The starting design was a 126-residue nanobody (VHH) directed at a Dabb family protein from Pseudonocardia sp. Modeling could not place it on that target with any confidence. None of the binders described here was made or assayed, so all structures and binding effects are predictions.

Target sequence: MIQHMVMMKFAASADAAQRAECVRRMAALPEQIDFLKDYDVGVDELNIATSWDVGMLIRFESMEQLTEFRDHPAHRSAQQYSMPYIASMASVDFELASAPAH

Starting nanobody: QVQLVESGGGLVQAGDSLRLSCAASGRHFRNYEMGWFRQALGKEREFVAVILGVTGTTYYTDSVKGRFTISRDNAKNTVYLQMNSLKPEDTAVYYCARINAPSISELNRPENVAYWGQGTQVTVSS

Here is the predicted structure of the unmutated complex.
Amino acid sequence: MIQHMVMMKFAASADAAQRAECVRRMAALPEQIDFLKDYDVGVDELNIATSWDVGMLIRFESMEQLTEFRDHPAHRSAQQYSMPYIASMASVDFELASAPAH
Amino acid sequence: QVQLVESGGGLVQAGDSLRLSCAASGRHFRNYEMGWFRQALGKEREFVAVILGVTGTTYYTDSVKGRFTISRDNAKNTVYLQMNSLKPEDTAVYYCARINAPSISELNRPENVAYWGQGTQVTVSS
């Protein structure tokens, strides 16, 4: 089981409607990509100096499945839409040490 | 496959309040746009309100702004429509909807609804 974690900051030029559309498109991916089961997207609620704007937590059964997600047309389309509105992105991917839930 | 089940409709008098509920099935409820449409006798189905997944941003048709409030409870997979200061013009069948639109500006179009509920009648007498 692979944990995929992403954090994003919006560009200062992105207005509220643009930010909402970015998040909406990210949130819709499980309907378009059938293997997305453990898929969480959230907007920051703390709003302090160290806060980023959007977080994603996605679990994959394998690194192959993560690659399939990254290359999926639906993911690329959402990423292409969001690209002009994202100032920064960071990610980390690691294997979970515990047995996956049934 | 998503199922949407509305409840809470009824007959009330002008000025009264009603709360509609819609229980949704399926995974990732908190990610999806959920909305309410209505259809009065002899009219086309029209947009009432939508709540975005994740952000919880809400949009309303002009005639209900300030009177109706859409909300959601992601733990219960349920969306609500609180209808205050009801008017005879609000009389309609109210439909819960899960919307799959290409953009936010198209969330109000019935053609972009992926799943409809069965509808619940709201009748407001003067």
């Amino acid at each position: 089981m692979i944990q995929h974690m992403v954090m994003m900051k919006f560009a200062a030029s992105a207005d509220a409607a643009q930010r909402a559309e970015c998040v909406r498109r990210m949130a819709a991916l499980p309907e378009q990509i059938d293997f997305l089961k453990d898929y969480d997207v959230g907007v920051d609620e703390l709003n302090i100096a160290t806060s980023w704007d959007v977080g994603m937590l996605i679990r994959f059964e394998s690194m192959e499945q993560l690659t399939e997600f990254r290359d999926h047309p639906a993911h690329r389309s959402a990423q292409q839409y969001s690209m002009p509105y994202i100032a920064s992105m960071a990610s980390v991917d690691f294997e979970l040490a515990s047995a996956p839930a049934h | 496959q998503v199922q949407l089940v509305e409840s809470g409709g009824g007959l009330v008098q002008a000025g009264d309040s009603l709360r509609l509920s819609c229980a949704a099935s399926g995974r990732h409820f908190r990610n999806y746009e959920m909305g309410w449409f209505r259809q009065a006798l002899g009219k086309e189905r029209e947009f009432v309100a939508v709540i975005l997944g994740v952000t919880g941003t809400t949009y309303y048709t002009d005639s209900v702004k300030g009177r109706f409030t859409i909300s959601r409870d992601n733990a219960k997979n349920t969306v609500y429509l609180q209808m205050n200061s009801l008017k005879p013009e609000d009389t309609a069948v109210y439909y819960c909807a899960r919307i799959n639109a290409p953009s936010i500006s198209e969330l109000n179009r019935p053609e972009n609804v992926a799943y409809w509920g069965q509808g619940t009648q709201v009748t407001v007498s003067s």

Residues were numbered sequentially along each chain, not by an antibody scheme. Every mutation was in the nanobody, and each mutant was built on and compared with the working design, meaning the best one up to that point.

## Mutant 1: Pro102 to Leu

Pro102 to Leu, in CDR3, appeared in the model to impair binding. The mutation replaced a ring that restrains the backbone with a more flexible hydrophobic side chain. Neither version had a reliable placement on the target, so no contact could account for the decline.

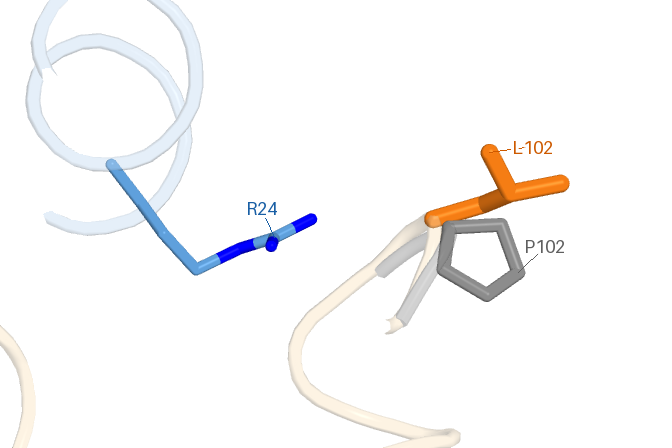
Pro102 to Leu near target Arg24, with the old side chain in gray, the new one in orange and target residues in blue. These views use one predicted model apiece and draw its polar contacts as dashes; the discussion ignores those that don't recur across predictions.

## Mutant 2: Ala101 to Tyr

For the Ala101 to Tyr mutant, predicted affinity declined. A large aromatic group took the place of a methyl in CDR3, but the binding geometry was uncertain before and after, leaving the cause open.

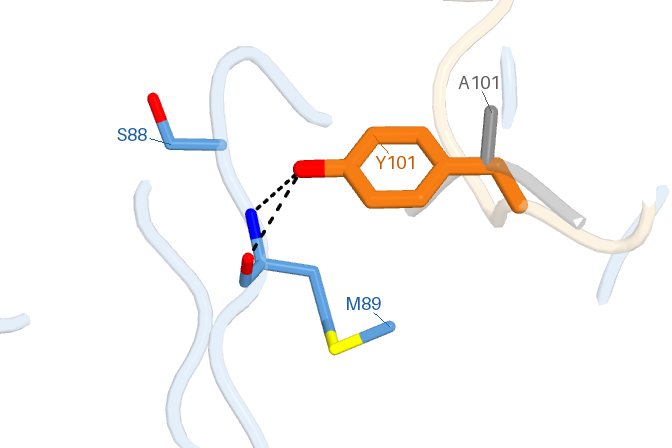
Ala101 to Tyr with target Ser88 and Met89, the old binder overlaid on the new pose.

## Mutant 3: Glu33 to Leu

Benchmarked against the working design, the Glu33 to Leu mutant ranked lower for predicted binding. It removed a negative charge from CDR1. The complex remained poorly defined, so the loss could not be traced to a particular target residue.

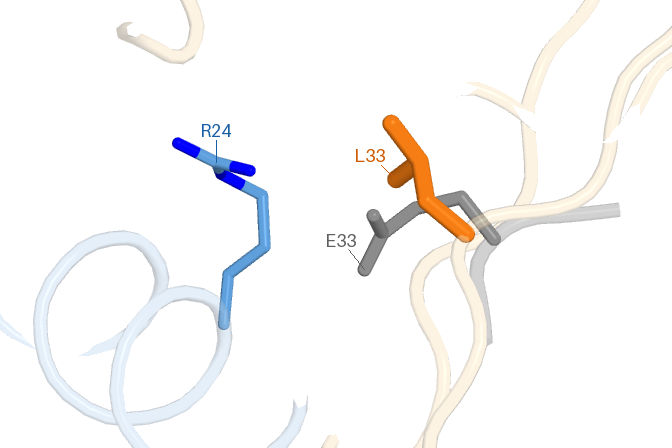
Glu33 to Leu beside target Arg24.

## Mutant 4: Ala101 to Asn

Ala101 to Asn weakened predicted binding, and again no dependable pose emerged. Since a modest polar residue and a bulky aromatic one had both fared worse than alanine, this CDR3 position may have favored a small side chain. The starting sequence remained the working design.

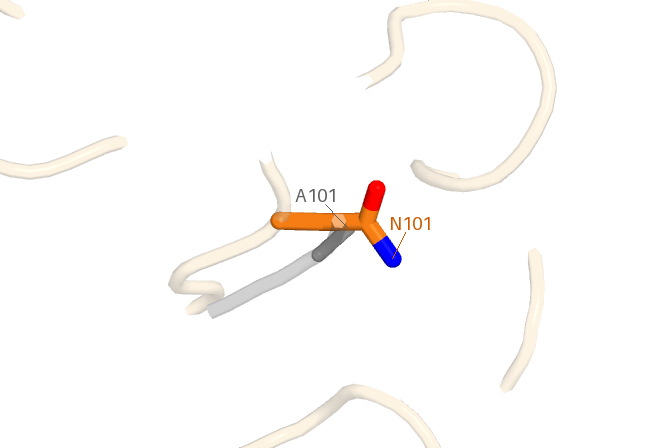
Ala101 to Asn, the old binder overlaid on the new pose, with no target residue close enough to draw.

## Mutant 5: Asn100 to Gln

Asn100 to Gln, also in CDR3, appeared in the model to enhance binding. The nanobody now adopted a credible pose, in which Gln100 formed a hydrogen bond with Glu31 in a helical part of the target. Glutamine carries the same amide as asparagine on a chain one carbon longer, and that extra reach plausibly brought it to the carboxylate. This mutant became the working design.

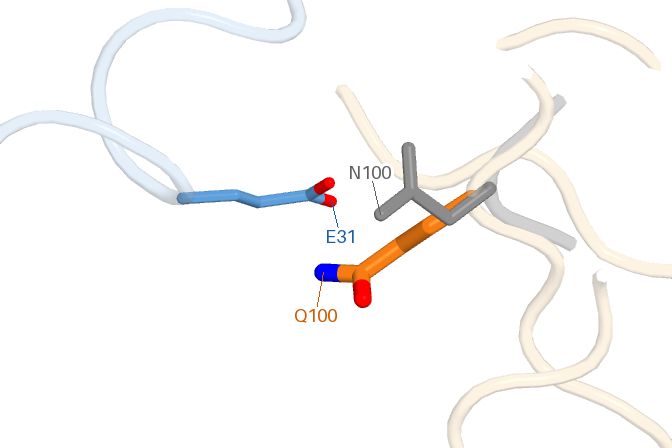
Asn100 to Gln beside target Glu31.

## Mutant 6: Ser103 to Leu

For the Ser103 to Leu mutant, predicted affinity fell sharply. Ser103, in CDR3, had only grazed target Glu21 and Arg24, yet with leucine the pose became unreliable. A larger, nonpolar side chain may have fitted badly beside these charged residues or altered the shape of the loop.

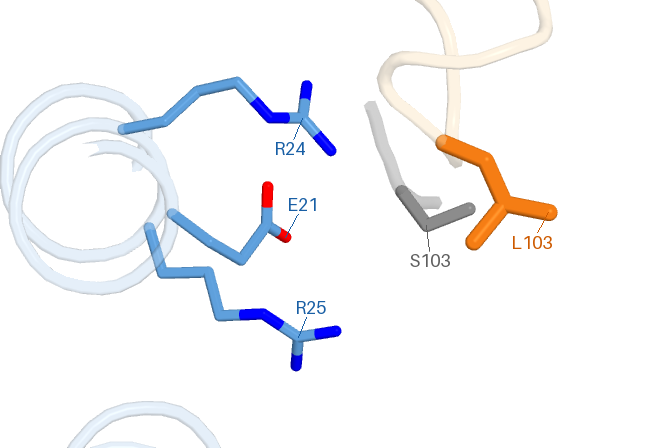
Ser103 to Leu with target Glu21, Arg24 and Arg25.

## Mutant 7: Glu33 to Tyr

Against the working design, the Glu33 to Tyr mutant ranked much lower for predicted binding. Glu33 had rested against target Arg24 and formed a salt bridge with it, whereas the mutant could not be placed with confidence. Tyrosine, like the leucine tried earlier, lacks a negative charge, suggesting that an acid was needed opposite this arginine.

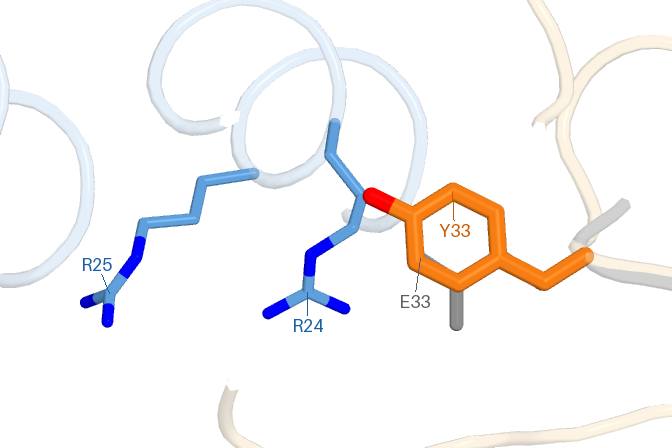
Glu33 to Tyr with target Arg24 and Arg25, the mutant overlaid on the earlier design's pose.

## Mutant 8: Gln100 to Lys and Ala101 to Tyr

Together, Gln100 to Lys and Ala101 to Tyr greatly weakened predicted binding. Gln100 had been hydrogen-bonded to target Glu31, and the backbone of Ala101 to target Arg24, but the double mutant had no settled pose. Lysine could in principle pair with a glutamate, and Ala101 to Tyr had already been unfavorable alone in the starting design. The share of each mutation could not be separated here.

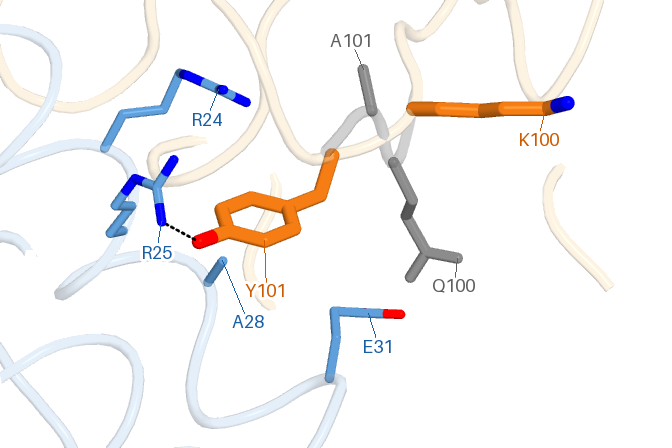
Gln100 to Lys and Ala101 to Tyr with target Arg24, Arg25, Ala28 and Glu31.

## Mutant 9: Arg27 to Lys

Arg27 to Lys, in CDR1, appeared in the model to leave binding essentially unaffected. Arginine had made only glancing contact with Lys37 in a target loop, and lysine lay more fully against it. The position evidently tolerated either long, basic side chain, and the closer contact brought no clear benefit. Arg27 was retained.

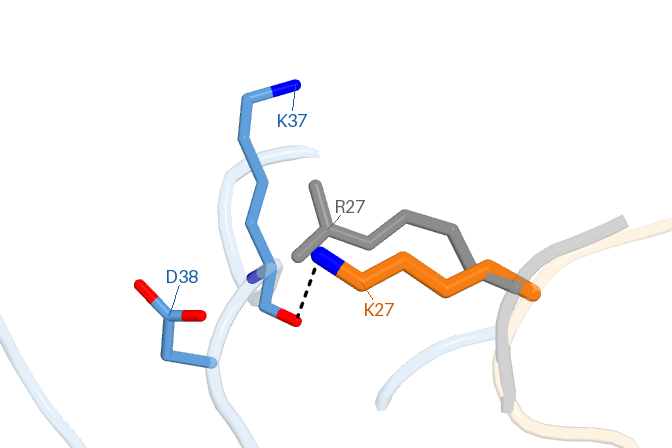
Arg27 to Lys with target Lys37 and Asp38.

## Mutant 10: Glu33 to Asp and Thr57 to Ile

For the mutant combining Glu33 to Asp and Thr57 to Ile, predicted affinity improved greatly. Asp33 kept both the close contact and the salt bridge with target Arg24. In CDR2, Ile57 only brushed target Ala20, as threonine had.

The contacts therefore did not explain the gain. A shorter acid might hold the salt bridge with less freedom of movement, and isoleucine might suit a nonpolar neighbor better, but neither mutation was modeled alone. Both entered the working design.

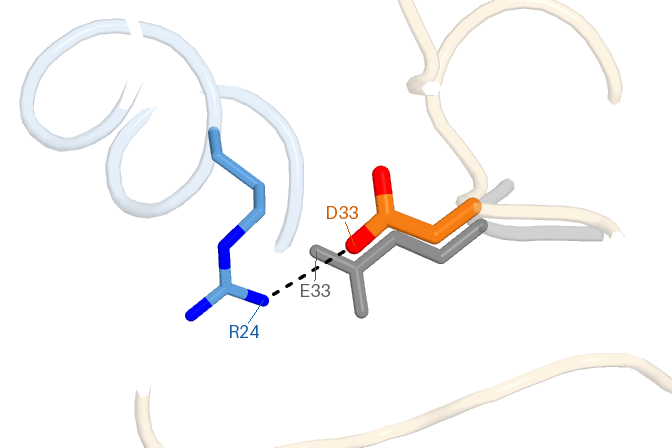
Glu33 to Asp beside target Arg24.

## Mutant 11: Gln100 to Tyr

Compared with the working design, the Gln100 to Tyr mutant ranked lower for predicted binding. Glutamine had both touched and hydrogen-bonded to target Glu31. Tyrosine lay against target Glu31 and Gln32, but its hydrogen bond went to Gln32, and the nanobody's Arg98 also lost its packing against Glu31. The new interactions apparently did not make up for the looser hold on that glutamate.

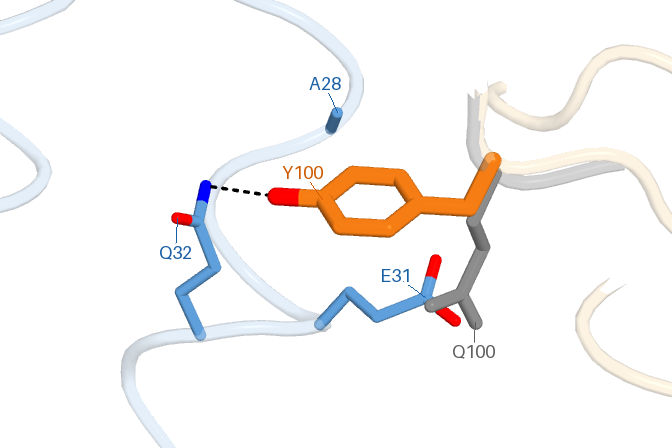
Gln100 to Tyr with target Ala28, Glu31 and Gln32.

## Mutant 12: Pro102 to Thr

Pro102 to Thr weakened predicted binding. The backbone at this position formed hydrogen bonds with target Arg24 and Arg25 in both versions, so lost contacts were not the explanation. Proline may instead have helped by holding CDR3 in a shape suited to those bonds.

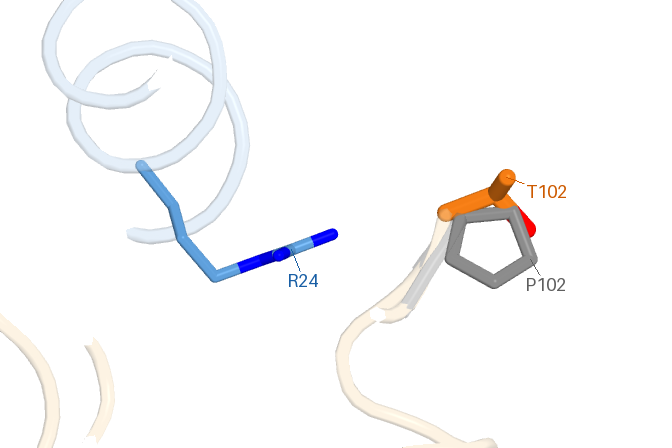
Pro102 to Thr near target Arg24.

## Mutant 13: Arg30 to Lys

Arg30 to Lys, in CDR1, appeared in the model to have little effect on binding. Arginine had donated a hydrogen bond to the backbone of Val41 in a target strand, whereas lysine only skimmed target Asp40 and Val41. That bond thus seemed dispensable, at least with the positive charge preserved. The working design kept Arg30.

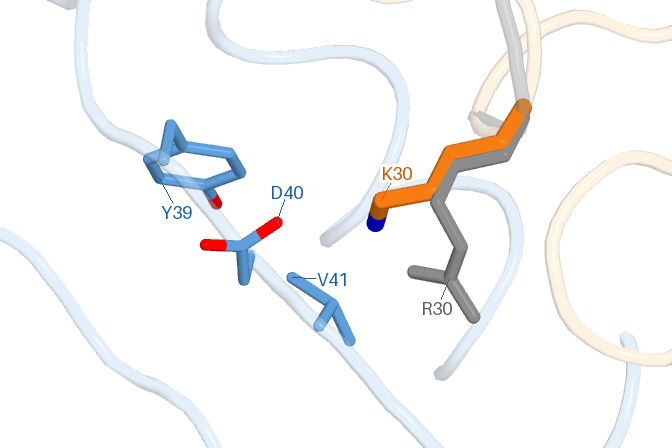
Arg30 to Lys with target Tyr39, Asp40 and Val41.

## Mutant 14: Pro102 to Arg

For the Pro102 to Arg mutant, predicted affinity dropped. The backbone hydrogen bonds to target Arg24 and Arg25 again persisted. A positive charge near these arginines may have been unwelcome, but neutral leucine and threonine had also been unfavorable, making loss of the proline ring the simpler explanation.

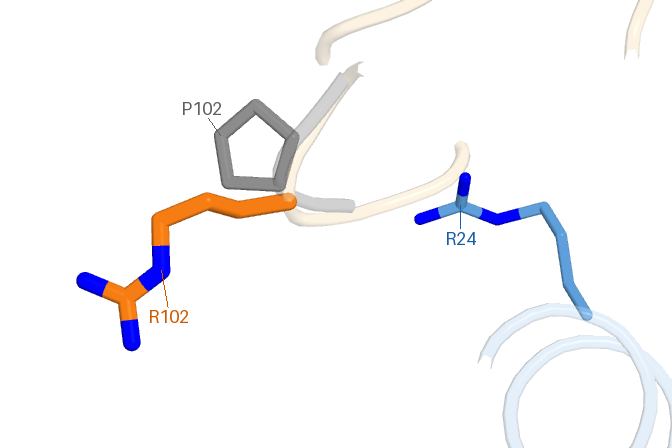
Pro102 to Arg near target Arg24.

## Mutant 15: Asn31 to Asp

Set against the working design, the Asn31 to Asp mutant ranked far lower for predicted binding. Asn31, in CDR1, had nestled against target Ala27 and hydrogen-bonded to its backbone, and the mutant no longer had a well-defined pose. Aspartate is nearly the same shape, but its charged side chain cannot donate a hydrogen bond to a backbone carbonyl. Losing the donor, and placing a charge against a nonpolar residue, probably accounted for the result.

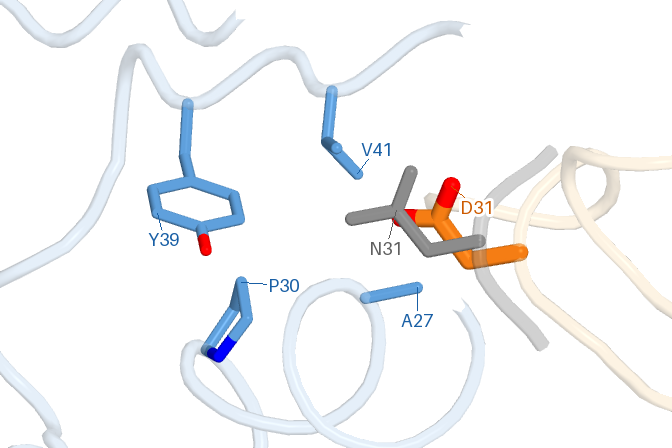
Asn31 to Asp with target Ala27, Pro30, Tyr39 and Val41.

## Mutant 16: Asp33 to Gly and Ile104 to His

Asp33 to Gly combined with Ile104 to His severely weakened predicted binding and left the pose uncertain. Asp33 had supplied a salt bridge to target Arg24. Ile104, in CDR3, had covered target Ala20 and Glu21 while its backbone hydrogen-bonded to Glu21. Glycine removed the acid, and histidine put a polar ring in place of an aliphatic side chain. Either could have been responsible, although the result agreed with the earlier losses on removing the charge at position 33.

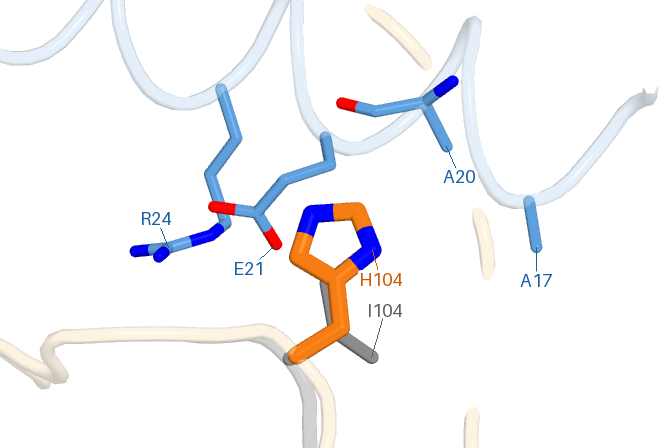
Ile104 to His with target Ala17, Ala20, Glu21 and Arg24, the mutant overlaid on the earlier design's pose.

## Mutant 17: Arg98 to Lys

Arg98 to Lys, at the base of CDR3, appeared in the model to enhance binding. Arginine had pressed against target Glu31 and formed a salt bridge with it, and lysine kept the salt bridge without the packing. The gain thus did not come from added contact. The slimmer side chain may have fitted more easily alongside the nanobody's Gln100, which engaged the same glutamate. Lys98 was carried into the working design.

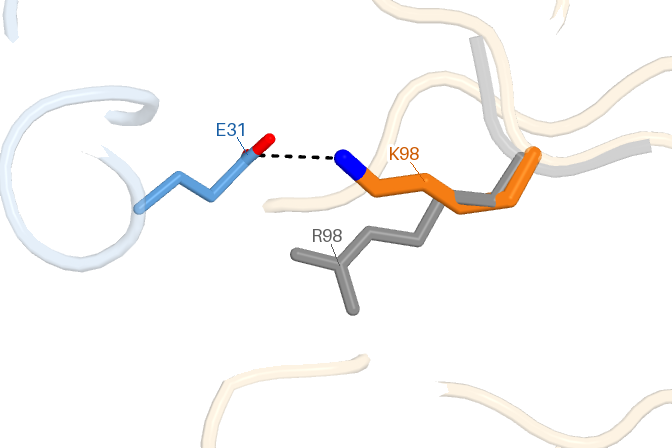
Arg98 to Lys beside target Glu31.

## Mutant 18: Asn108 to Asp

For the Asn108 to Asp mutant, predicted affinity held roughly steady. Neither side chain at this CDR3 position made lasting contact with the target, which probably explained why the added charge was tolerated. The hydrogen bond from the nanobody's Gln100 to target Glu31 disappeared without an evident penalty, so that bond alone may not have accounted for the value of glutamine. The mutation was not adopted.

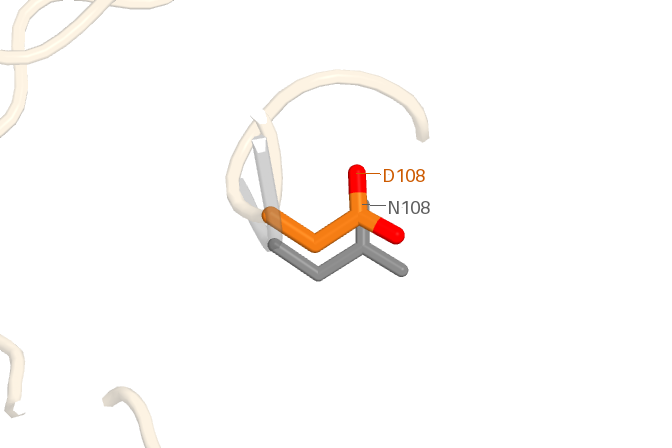
Asn108 to Asp, with no target residue close enough to draw.

## Mutant 19: Pro102 to Leu

Benchmarked against the current working design, Pro102 to Leu ranked lower for predicted binding, as it had in the starting sequence. This time the pose was well defined, and the backbone hydrogen bonds to target Arg24 and Arg25 survived. As with threonine and arginine, the result suggested that proline contributed through loop shape. Pro102 stayed.

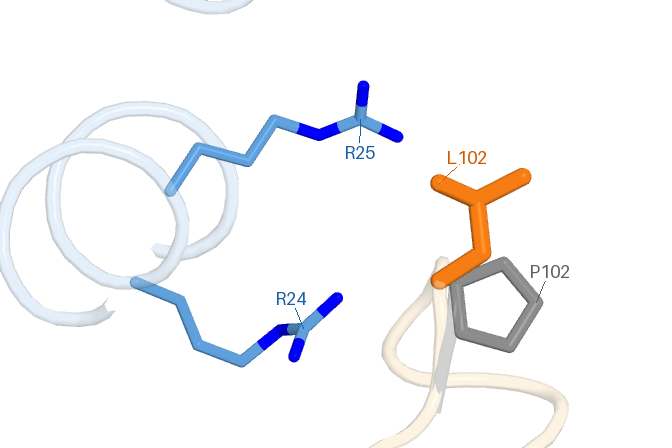
Pro102 to Leu with target Arg24 and Arg25.

## The best design

The best design was mutant 17, which carried Glu33 to Asp, Thr57 to Ile, Arg98 to Lys and Asn100 to Gln. Its predicted binding was far better than that of the starting nanobody, and its interface was modeled with confidence.

Final nanobody: QVQLVESGGGLVQAGDSLRLSCAASGRHFRNYDMGWFRQALGKEREFVAVILGVTGITYYTDSVKGRFTISRDNAKNTVYLQMNSLKPEDTAVYYCAKIQAPSISELNRPENVAYWGQGTQVTVSS

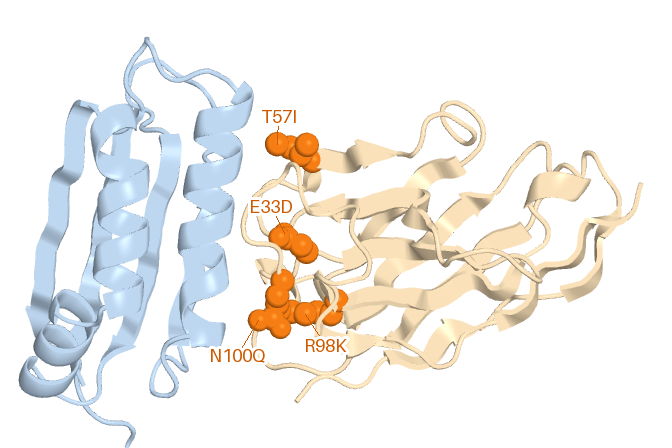
The whole final complex, with the target in pale blue, the nanobody in pale orange and the side chains that differ from the start as orange spheres.

## What the predictions favored

The predictions favored a binder that met the target's helical surface, from Ala20 to Glu31, with well-fitted charged and polar groups. Target Arg24 was central. It called for an acid at nanobody position 33, with aspartate in the best design, and it also bonded to the backbone of the nanobody's Ala101 and Pro102, the latter reaching target Arg25 as well. Target Glu31 was best served by lysine at position 98 and glutamine at position 100, while target Ala27 favored the neutral hydrogen-bond donor Asn31.

Nonpolar contacts flanked these interactions. The nanobody's Ile104 lay over target Ala20 and Glu21, Val54 against target Val23, Val41 and Gly42, and Thr55 against target Val23, although none was varied alone. Along the target's neighboring loop and strand, the nanobody's His28 contacted Pro30 and Lys37 and bonded to the Lys37 backbone, Arg27 touched Lys37 and paired with Asp38, and Arg30 bonded to the Val41 backbone. Both of these nanobody arginines could be exchanged for lysine with little predicted effect.

The predictions argued against removing the acid at position 33, putting an acid at position 31, or replacing Pro102. They also disfavored the larger side chains tried in place of Ala101 and Ser103, and tyrosine at position 100. Overall, they favored a CDR3 that kept its proline and small residues, with conservative changes in side-chain length or shape opposite the target's charges.